Client: The target is a putative bacterial DNA-binding protein: MAAATEKKFAQRLRELRRQKGLSQSELGKLAELHYTHIGRFERGTSRPGSDTLKRLADVLDVTSDYLLEGAETDAAKARFEDRELLRQFQAVEQLPEEDKEVIKKLLDAFLTKKQLQALAR

The starting nanobody is: QVQLQESGGGSVQAGGSLRLSCVASGSISGIYRMDWYRQAPGKQRELVAGIFSKGRTGYGDFVKGRFTISRDNAKNTVYLQMDSLKPEDTAVYYCAASQRTGGYFGLRYWGHGTQVTVSS

Folding the sequences together gives this model.
């Protein structure tokens, strides 16, 4: 039970750290931890306490709950193999509504064009 | 909804100093961390420094005491004091901010970057 949870936590921790472009040393510095603790967490041989978990989550821009247990949106995130595209969509969501509508129209026009090109073979 | 505007970049001789500034504006409630990253041509973006709203700081491995991050909460501004600059510090420096959303994931915002060029 706990061992399977630690494996998923360890994999999620490593993936999030790499996505942020952080070394284990850099994550440790930001989280006020010696880097050898990060190594143990990512190998699944040790588990952070609650305060340590909060500090790691803050560095990785997630909640403690997500970092520890994951969420239903893990499957959607895993389907986006292009990290740059995912980052761009996340940024678009924060734009004013009128700007988002322009982007939606551009995206729709491009995708419709591609569908029409596929049909005209 | 959060805009970040960097300033203070430029050209200096090796051994010189620069001070970068980043002003956050817009819907800034919930920002809990601001960072500096840098990217040189052909390289991956790397951490320079980060500062949390509680005052905790951290630095990239290469910094080795040469840079200092600080903030002025009244001006919603974060600074990067860069001393003992080297040619390998030449890069575009980006300000970033992380904001809580009430959901599982915080949001990450980036500025447009400011060029720092250090000549030998």
């Amino acid at each position: 039970m706990a061992a399977a949870t630690e494996k998923k936590f360890a994999q999620r921790l490593r993936e999030l750290r790499r996505q942020k472009g952080l070394s284990q040393s850099e994550l440790g510095k930001l989280a006020e931890l010696h880097y050898t603790h990060i190594g143990r967490f990512e190998r699944g041989t040790s588990r952070p306490g609650s305060d340590t978990l909060k500090r790691l989550a803050d560095v990785l821009d997630v909640t403690s709950d997500y970092l520890l247990e994951g969420a239903e949106t893990d499957a959607a995130k895993a389907r986006f193999e292009d990290r740059e595209l995912l980052r761009q969509f996340q940024a678009v969501e924060q734009l004013p509504e009128e700007d988002k509508e322009v982007i939606k129209k551009l995206l729709d026009a491009f995708l419709t064009k591609k569908q029409l090109q596929a049909l005209a073979r | 909804q959060v805009q970040l505007q960097e300033s203070g970049g430029g050209s200096v001789q090796a051994g010189g100093s620069l001070r970068l500034s980043c002003v956050a504006s817009g819907s800034i409630s919930g920002i809990y961390r601001m960072d500096w990253y840098r990217q040189a041509p052909g390289k991956q973006r790397e951490l320079v420094a980060g500062i949390f709203s509680k005052g905790r700081t951290g630095y990239g491995d290469f910094v080795k005491g040469r840079f200092t991050i600080s903030r002025d909460n009244a001006k919603n501004t974060v600074y990067l004091q860069m001393d003992s600059l080297k040619p390998e510090d030449t890069a575009v420096y980006y300000c970033a901010a992380s904001q809580r959303t009430g959901g599982y994931f915080g949001l990450r915002y980036w500025g447009h970057g400011t060029q720092v060029t250090v000549s030998s």

Consultant: However plausible, the structures and binding effects here are all predictions, not measurements.

Client: Numbering sequentially along each chain, binder G58 in CDR2 grazes target L30. Is the G58D variant predicted to bind more strongly?

Consultant: No, it appears to bind far more weakly. No reliable pose emerges, perhaps because this spot has little room for a side chain.

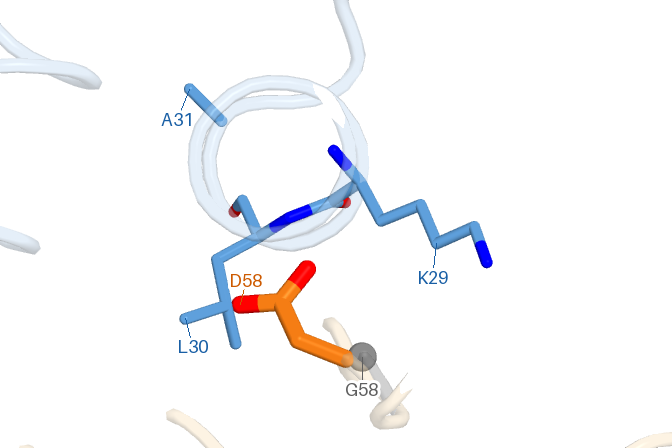
G58D, with the old residue gray, the new one orange, and target K29, L30 and A31 blue. The close-ups each come from a single predicted structure, whose polar contacts are dashed; a bond that most other predictions lack is treated as absent in the text.

Client: L107Y changes a CDR3 residue without steady target contact. Is predicted binding stronger or weaker?

Consultant: Neither; about equal. Tyrosine finds no lasting partner either, which may explain the indifference.

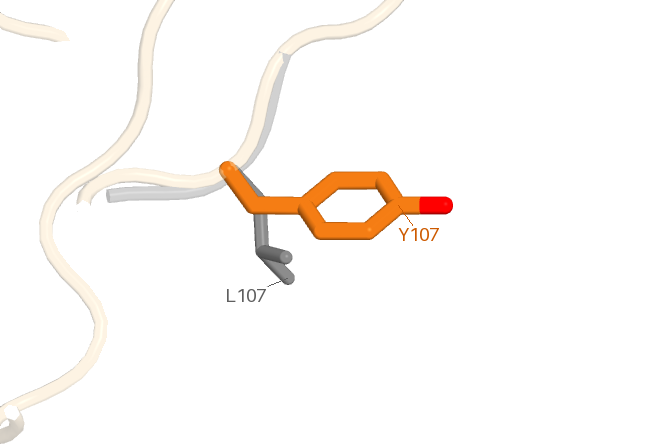
L107Y, with no target residue close enough to show.

Client: Back at the glycine beside target L30, what is the expected outcome of G58L?

Consultant: Probably greatly diminished binding, with no dependable pose. Charged and hydrophobic replacements both fail, suggesting a need for glycine's small size or backbone flexibility.

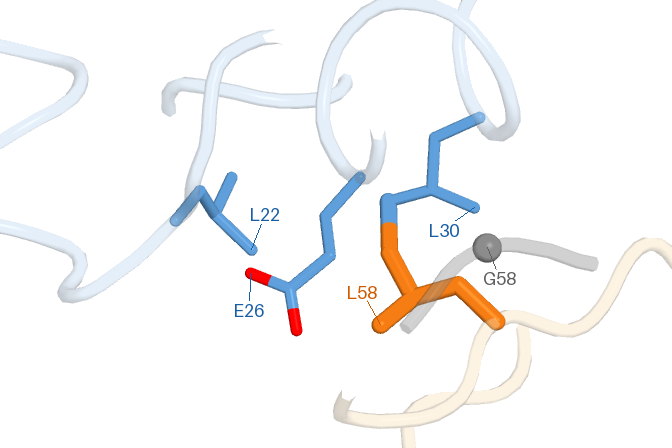
G58L with target L22, E26 and L30.

Client: F52 in CDR2 rests against target D58 and V59. Is F52N predicted to bind more strongly?

Consultant: No, it appears comparable. Asparagine only brushes target E32, the pose moves, and binder R33 loses its polar bonds to target D58, V59 and D61. The contacts don't explain why this is tolerated.

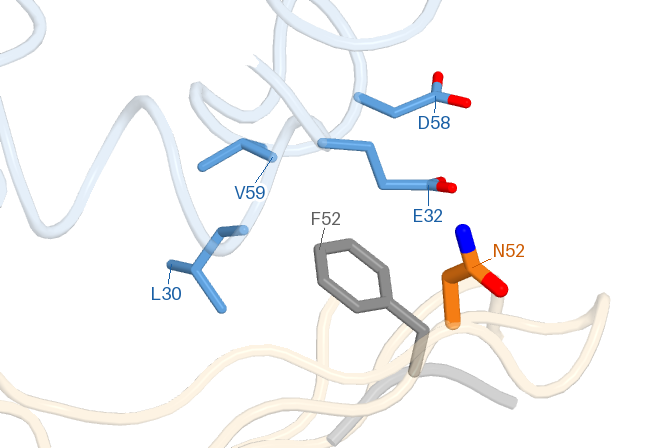
F52N with target L30, E32, D58 and V59.

Client: Y109T replaces a CDR3 tyrosine with no persistent target contact. Stronger or weaker in the predictions?

Consultant: Neither; about equal. The binder shifts, but threonine also stays unengaged, so this side chain probably contributes little.

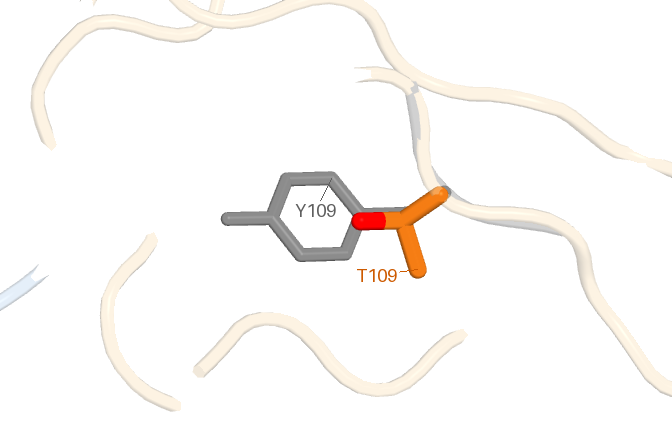
Y109T, with no target residue in range.

Client: R108 in CDR3 sits near target K20, another positive charge. What is the expected outcome of R108E?

Consultant: Probably unchanged binding. In a shifted pose, glutamate forms a salt bridge with target K20 but approaches the target's negative D61. Attraction and repulsion may cancel.

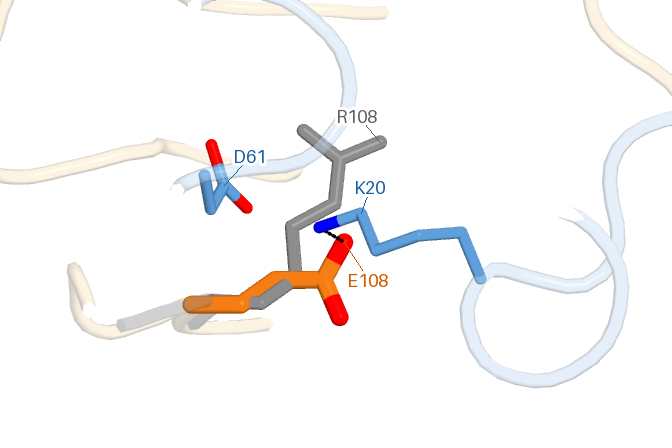
R108E with target K20 and D61.

Client: S98 in CDR3 hydrogen-bonds to target D61. Is S98E predicted to bind more strongly?

Consultant: No, it appears to bind more weakly. Glutamate presses against that aspartate without the hydrogen bond, and the pose shifts. Extra length and like charge probably both hurt.

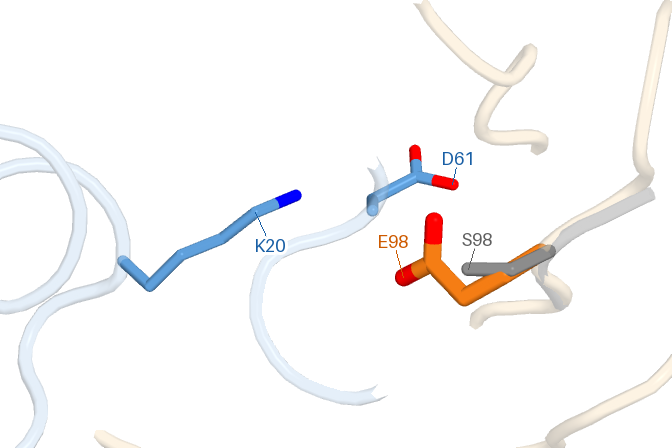
S98E with target K20 and D61.

Client: R33 in CDR1 hydrogen-bonds to the backbone of target D58 and V59, leans on that valine, and salt-bridges target D61. Is R33Y predicted stronger or weaker?

Consultant: Stronger, and it becomes the running best. Tyrosine gives up those contacts and settles against target L30 as the pose adjusts. Covering a hydrophobic leucine may be worth more than polar bonds that compete with water.

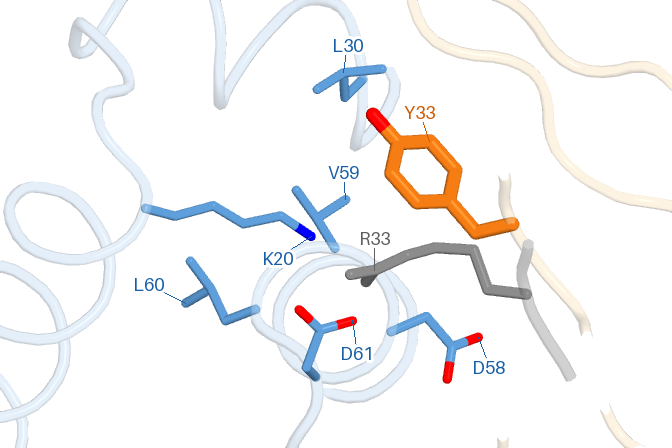
R33Y with target L30, D58, V59 and D61.

Client: With R33Y carried forward, Y104 in CDR3 lies against target Y66 and shares a backbone hydrogen bond with target T63. What is expected of Y104P?

Consultant: Probably diminished binding. Proline keeps both contacts and adds target R79, so lost partners don't explain it. The aromatic ring may suit target Y66 better.

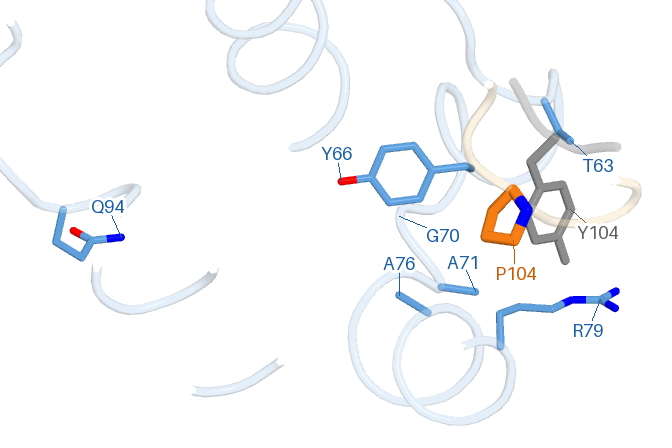
Y104P with target T63, Y66 and R79.

Client: Y104M replaces that same partner of target T63 and Y66. Is it predicted to bind more strongly?

Consultant: No, it appears weaker, although methionine retains both contacts and reaches target A71 and A76. Both nonaromatic replacements fall short, again suggesting that the ring matters.

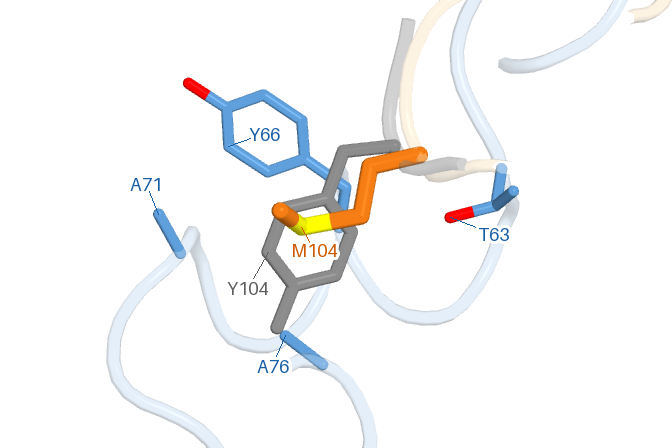
Y104M with target T63, Y66, A71 and A76.

Client: Y59 in CDR2 skims target E26 and K29. Is modelled binding stronger or weaker with Y59F?

Consultant: Neither; about equal. Phenylalanine makes the same glancing contacts, so the hydroxyl seems dispensable.

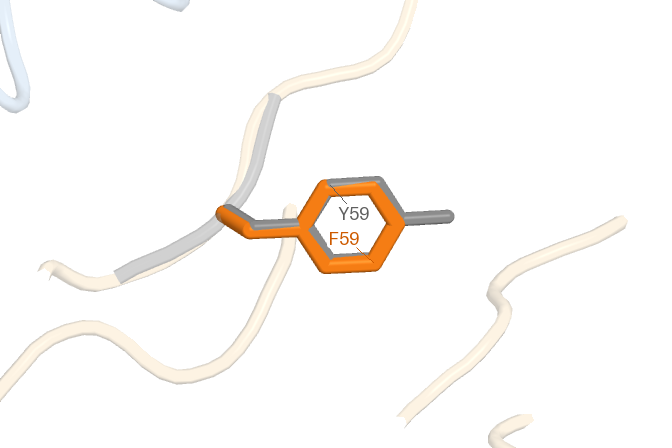
Y59F, with no target residue near enough to draw.

Client: What is the expected outcome of S98R, at the serine that hydrogen-bonds to target D61?

Consultant: Probably greatly diminished binding, with no convincing pose despite the complementary charge. Long side chains of either charge do poorly, suggesting a tight space suited to serine.

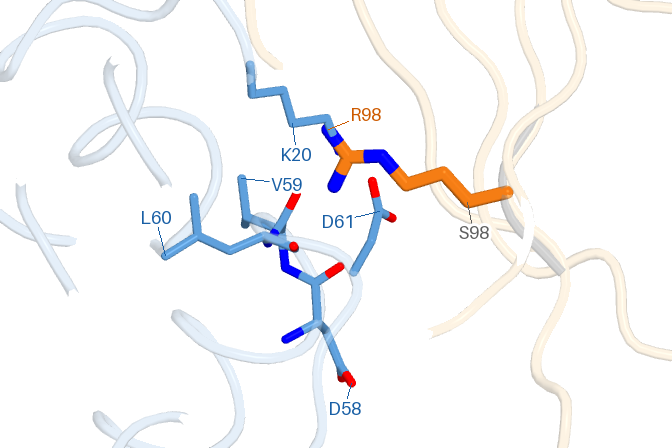
S98R with target K20, D58 and D61.

Client: Binder R108 still lies near target K20. Is R108E predicted to strengthen binding now that R33Y is present?

Consultant: No, it appears far weaker, and no trustworthy pose remains. This edit is neutral in the starting design, and the contacts don't explain the difference. Possibly, losing both arginines leaves too little positive charge facing target D58 and D61.

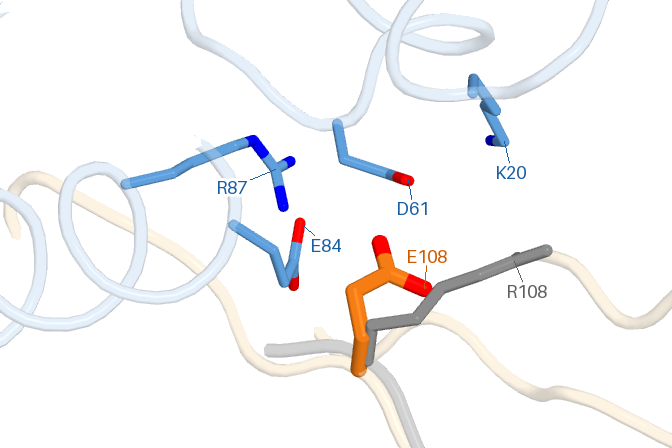
R108E with target K20, D61, E84 and R87.

Client: Y32 in CDR1 lies against target D58 and hydrogen-bonds to its backbone and to target D61. Is Y32G predicted stronger or weaker?

Consultant: Weaker. Glycine keeps none of those contacts, presumably because they require tyrosine's reach and hydroxyl.

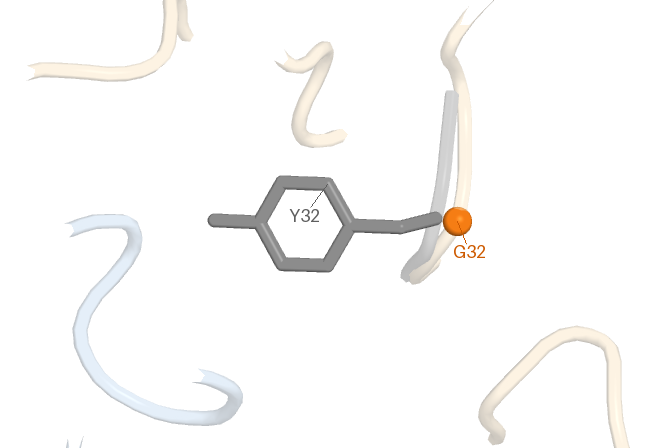
Y32G, with no target residue close enough to show.

Client: Binder Y33 rests on target L30. What is the expected outcome of Y33W?

Consultant: Probably greatly diminished binding. Tryptophan still meets that leucine, but the pose changes. Its larger ring may fit poorly, though the contacts alone give no explanation.

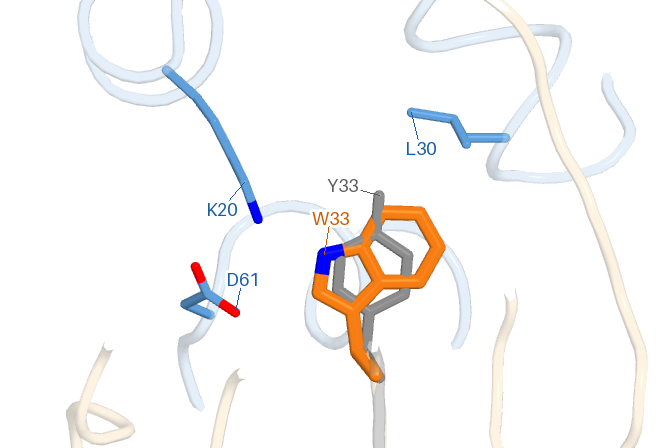
Y33W with target K20, L30 and D61.

Client: G106 in CDR3 bonds backbone to backbone with target D61. Is G106A predicted to bind more strongly?

Consultant: Yes, it appears to, and the edit joins R33Y in the running best. Alanine keeps the hydrogen bond and adds packing against that aspartate. Its methyl group may fill a small gap or steady the loop.

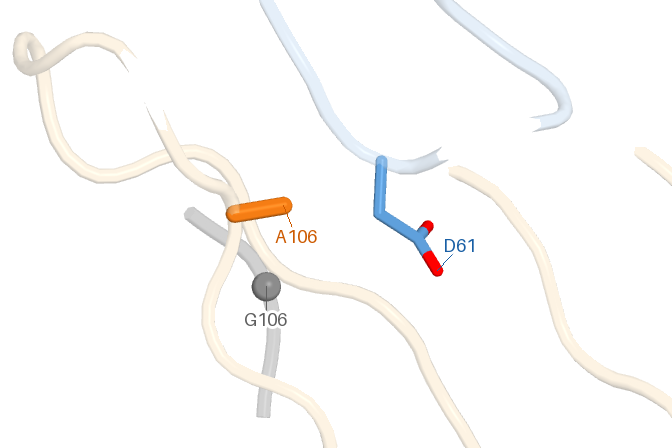
G106A with target D61.

Client: In R33Y+G106A, binder Y32 still engages target D58 and D61. Is predicted binding stronger or weaker with Y32P?

Consultant: Weaker. Like glycine, proline makes no lasting target contact, supporting the idea that tyrosine's packing and hydrogen bonds matter.

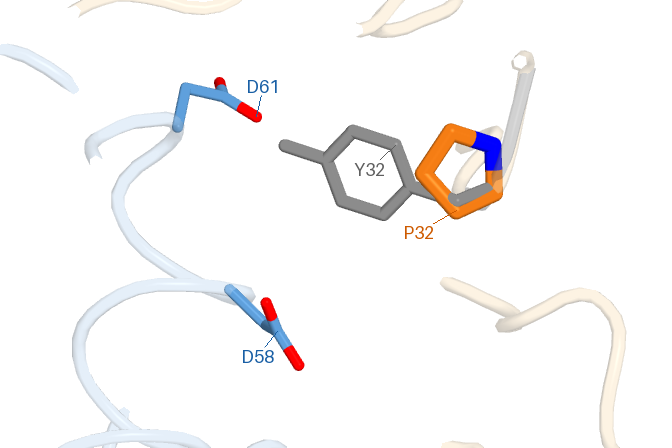
Y32P with target D58 and D61.

Client: Binder L107 now nestles against target L86 and Q90. What is the expected outcome of L107K?

Consultant: Probably unchanged binding. Lysine lets both contacts go, suggesting that they add little. The running best keeps leucine.

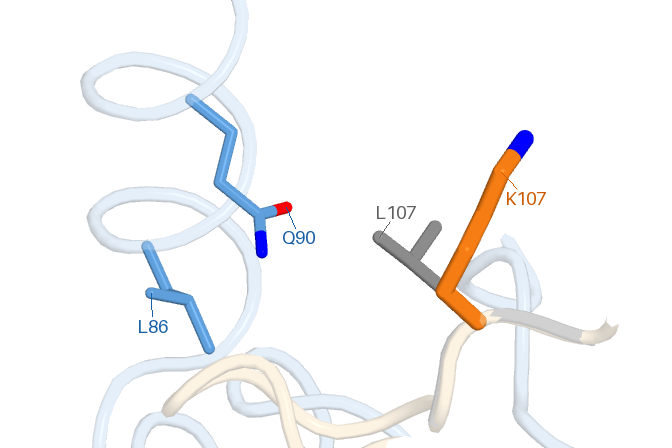
L107K with target L86 and Q90.

Client: Which design comes out best overall?

Consultant: R33Y+G106A, predicted to bind far better than the start, with a confidently modelled interface. Its sequence is: QVQLQESGGGSVQAGGSLRLSCVASGSISGIYYMDWYRQAPGKQRELVAGIFSKGRTGYGDFVKGRFTISRDNAKNTVYLQMDSLKPEDTAVYYCAASQRTGGYFALRYWGHGTQVTVSS

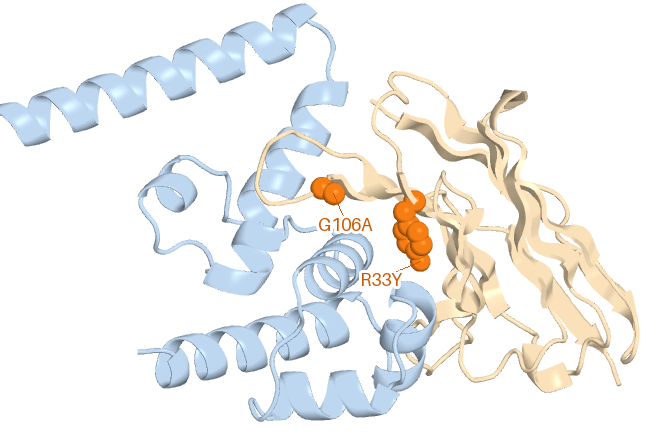
The final complex, with the target pale blue, the binder pale orange, and the R33Y+G106A side chains as orange spheres.

Client: What does this target want from a binder?

Consultant: The predictions favor a close fit around target D58 and D61: binder Y32 for packing and hydrogen bonds, a small polar serine at binder 98, and alanine at binder 106. Beside target L30, they favor tyrosine at binder 33 and glycine at binder 58. Against target Y66, they favor the aromatic binder Y104.

Other modelled contacts are untested by edits. Binder F105 meets target V62 and Y66, and binder R100 salt-bridges target D58. The binder's framework residues Y37, L47 and D61 line the target stretch from K20 to K29.

On the binder, the predictions argue against long charged side chains at 98, aspartate or leucine at 58, tryptophan at 33, removing the aromatic ring at 32 or 104, and combining R33Y+R108E. Binder positions 52, 59, 107 and 109 tolerate the replacements tried, without predicted gain.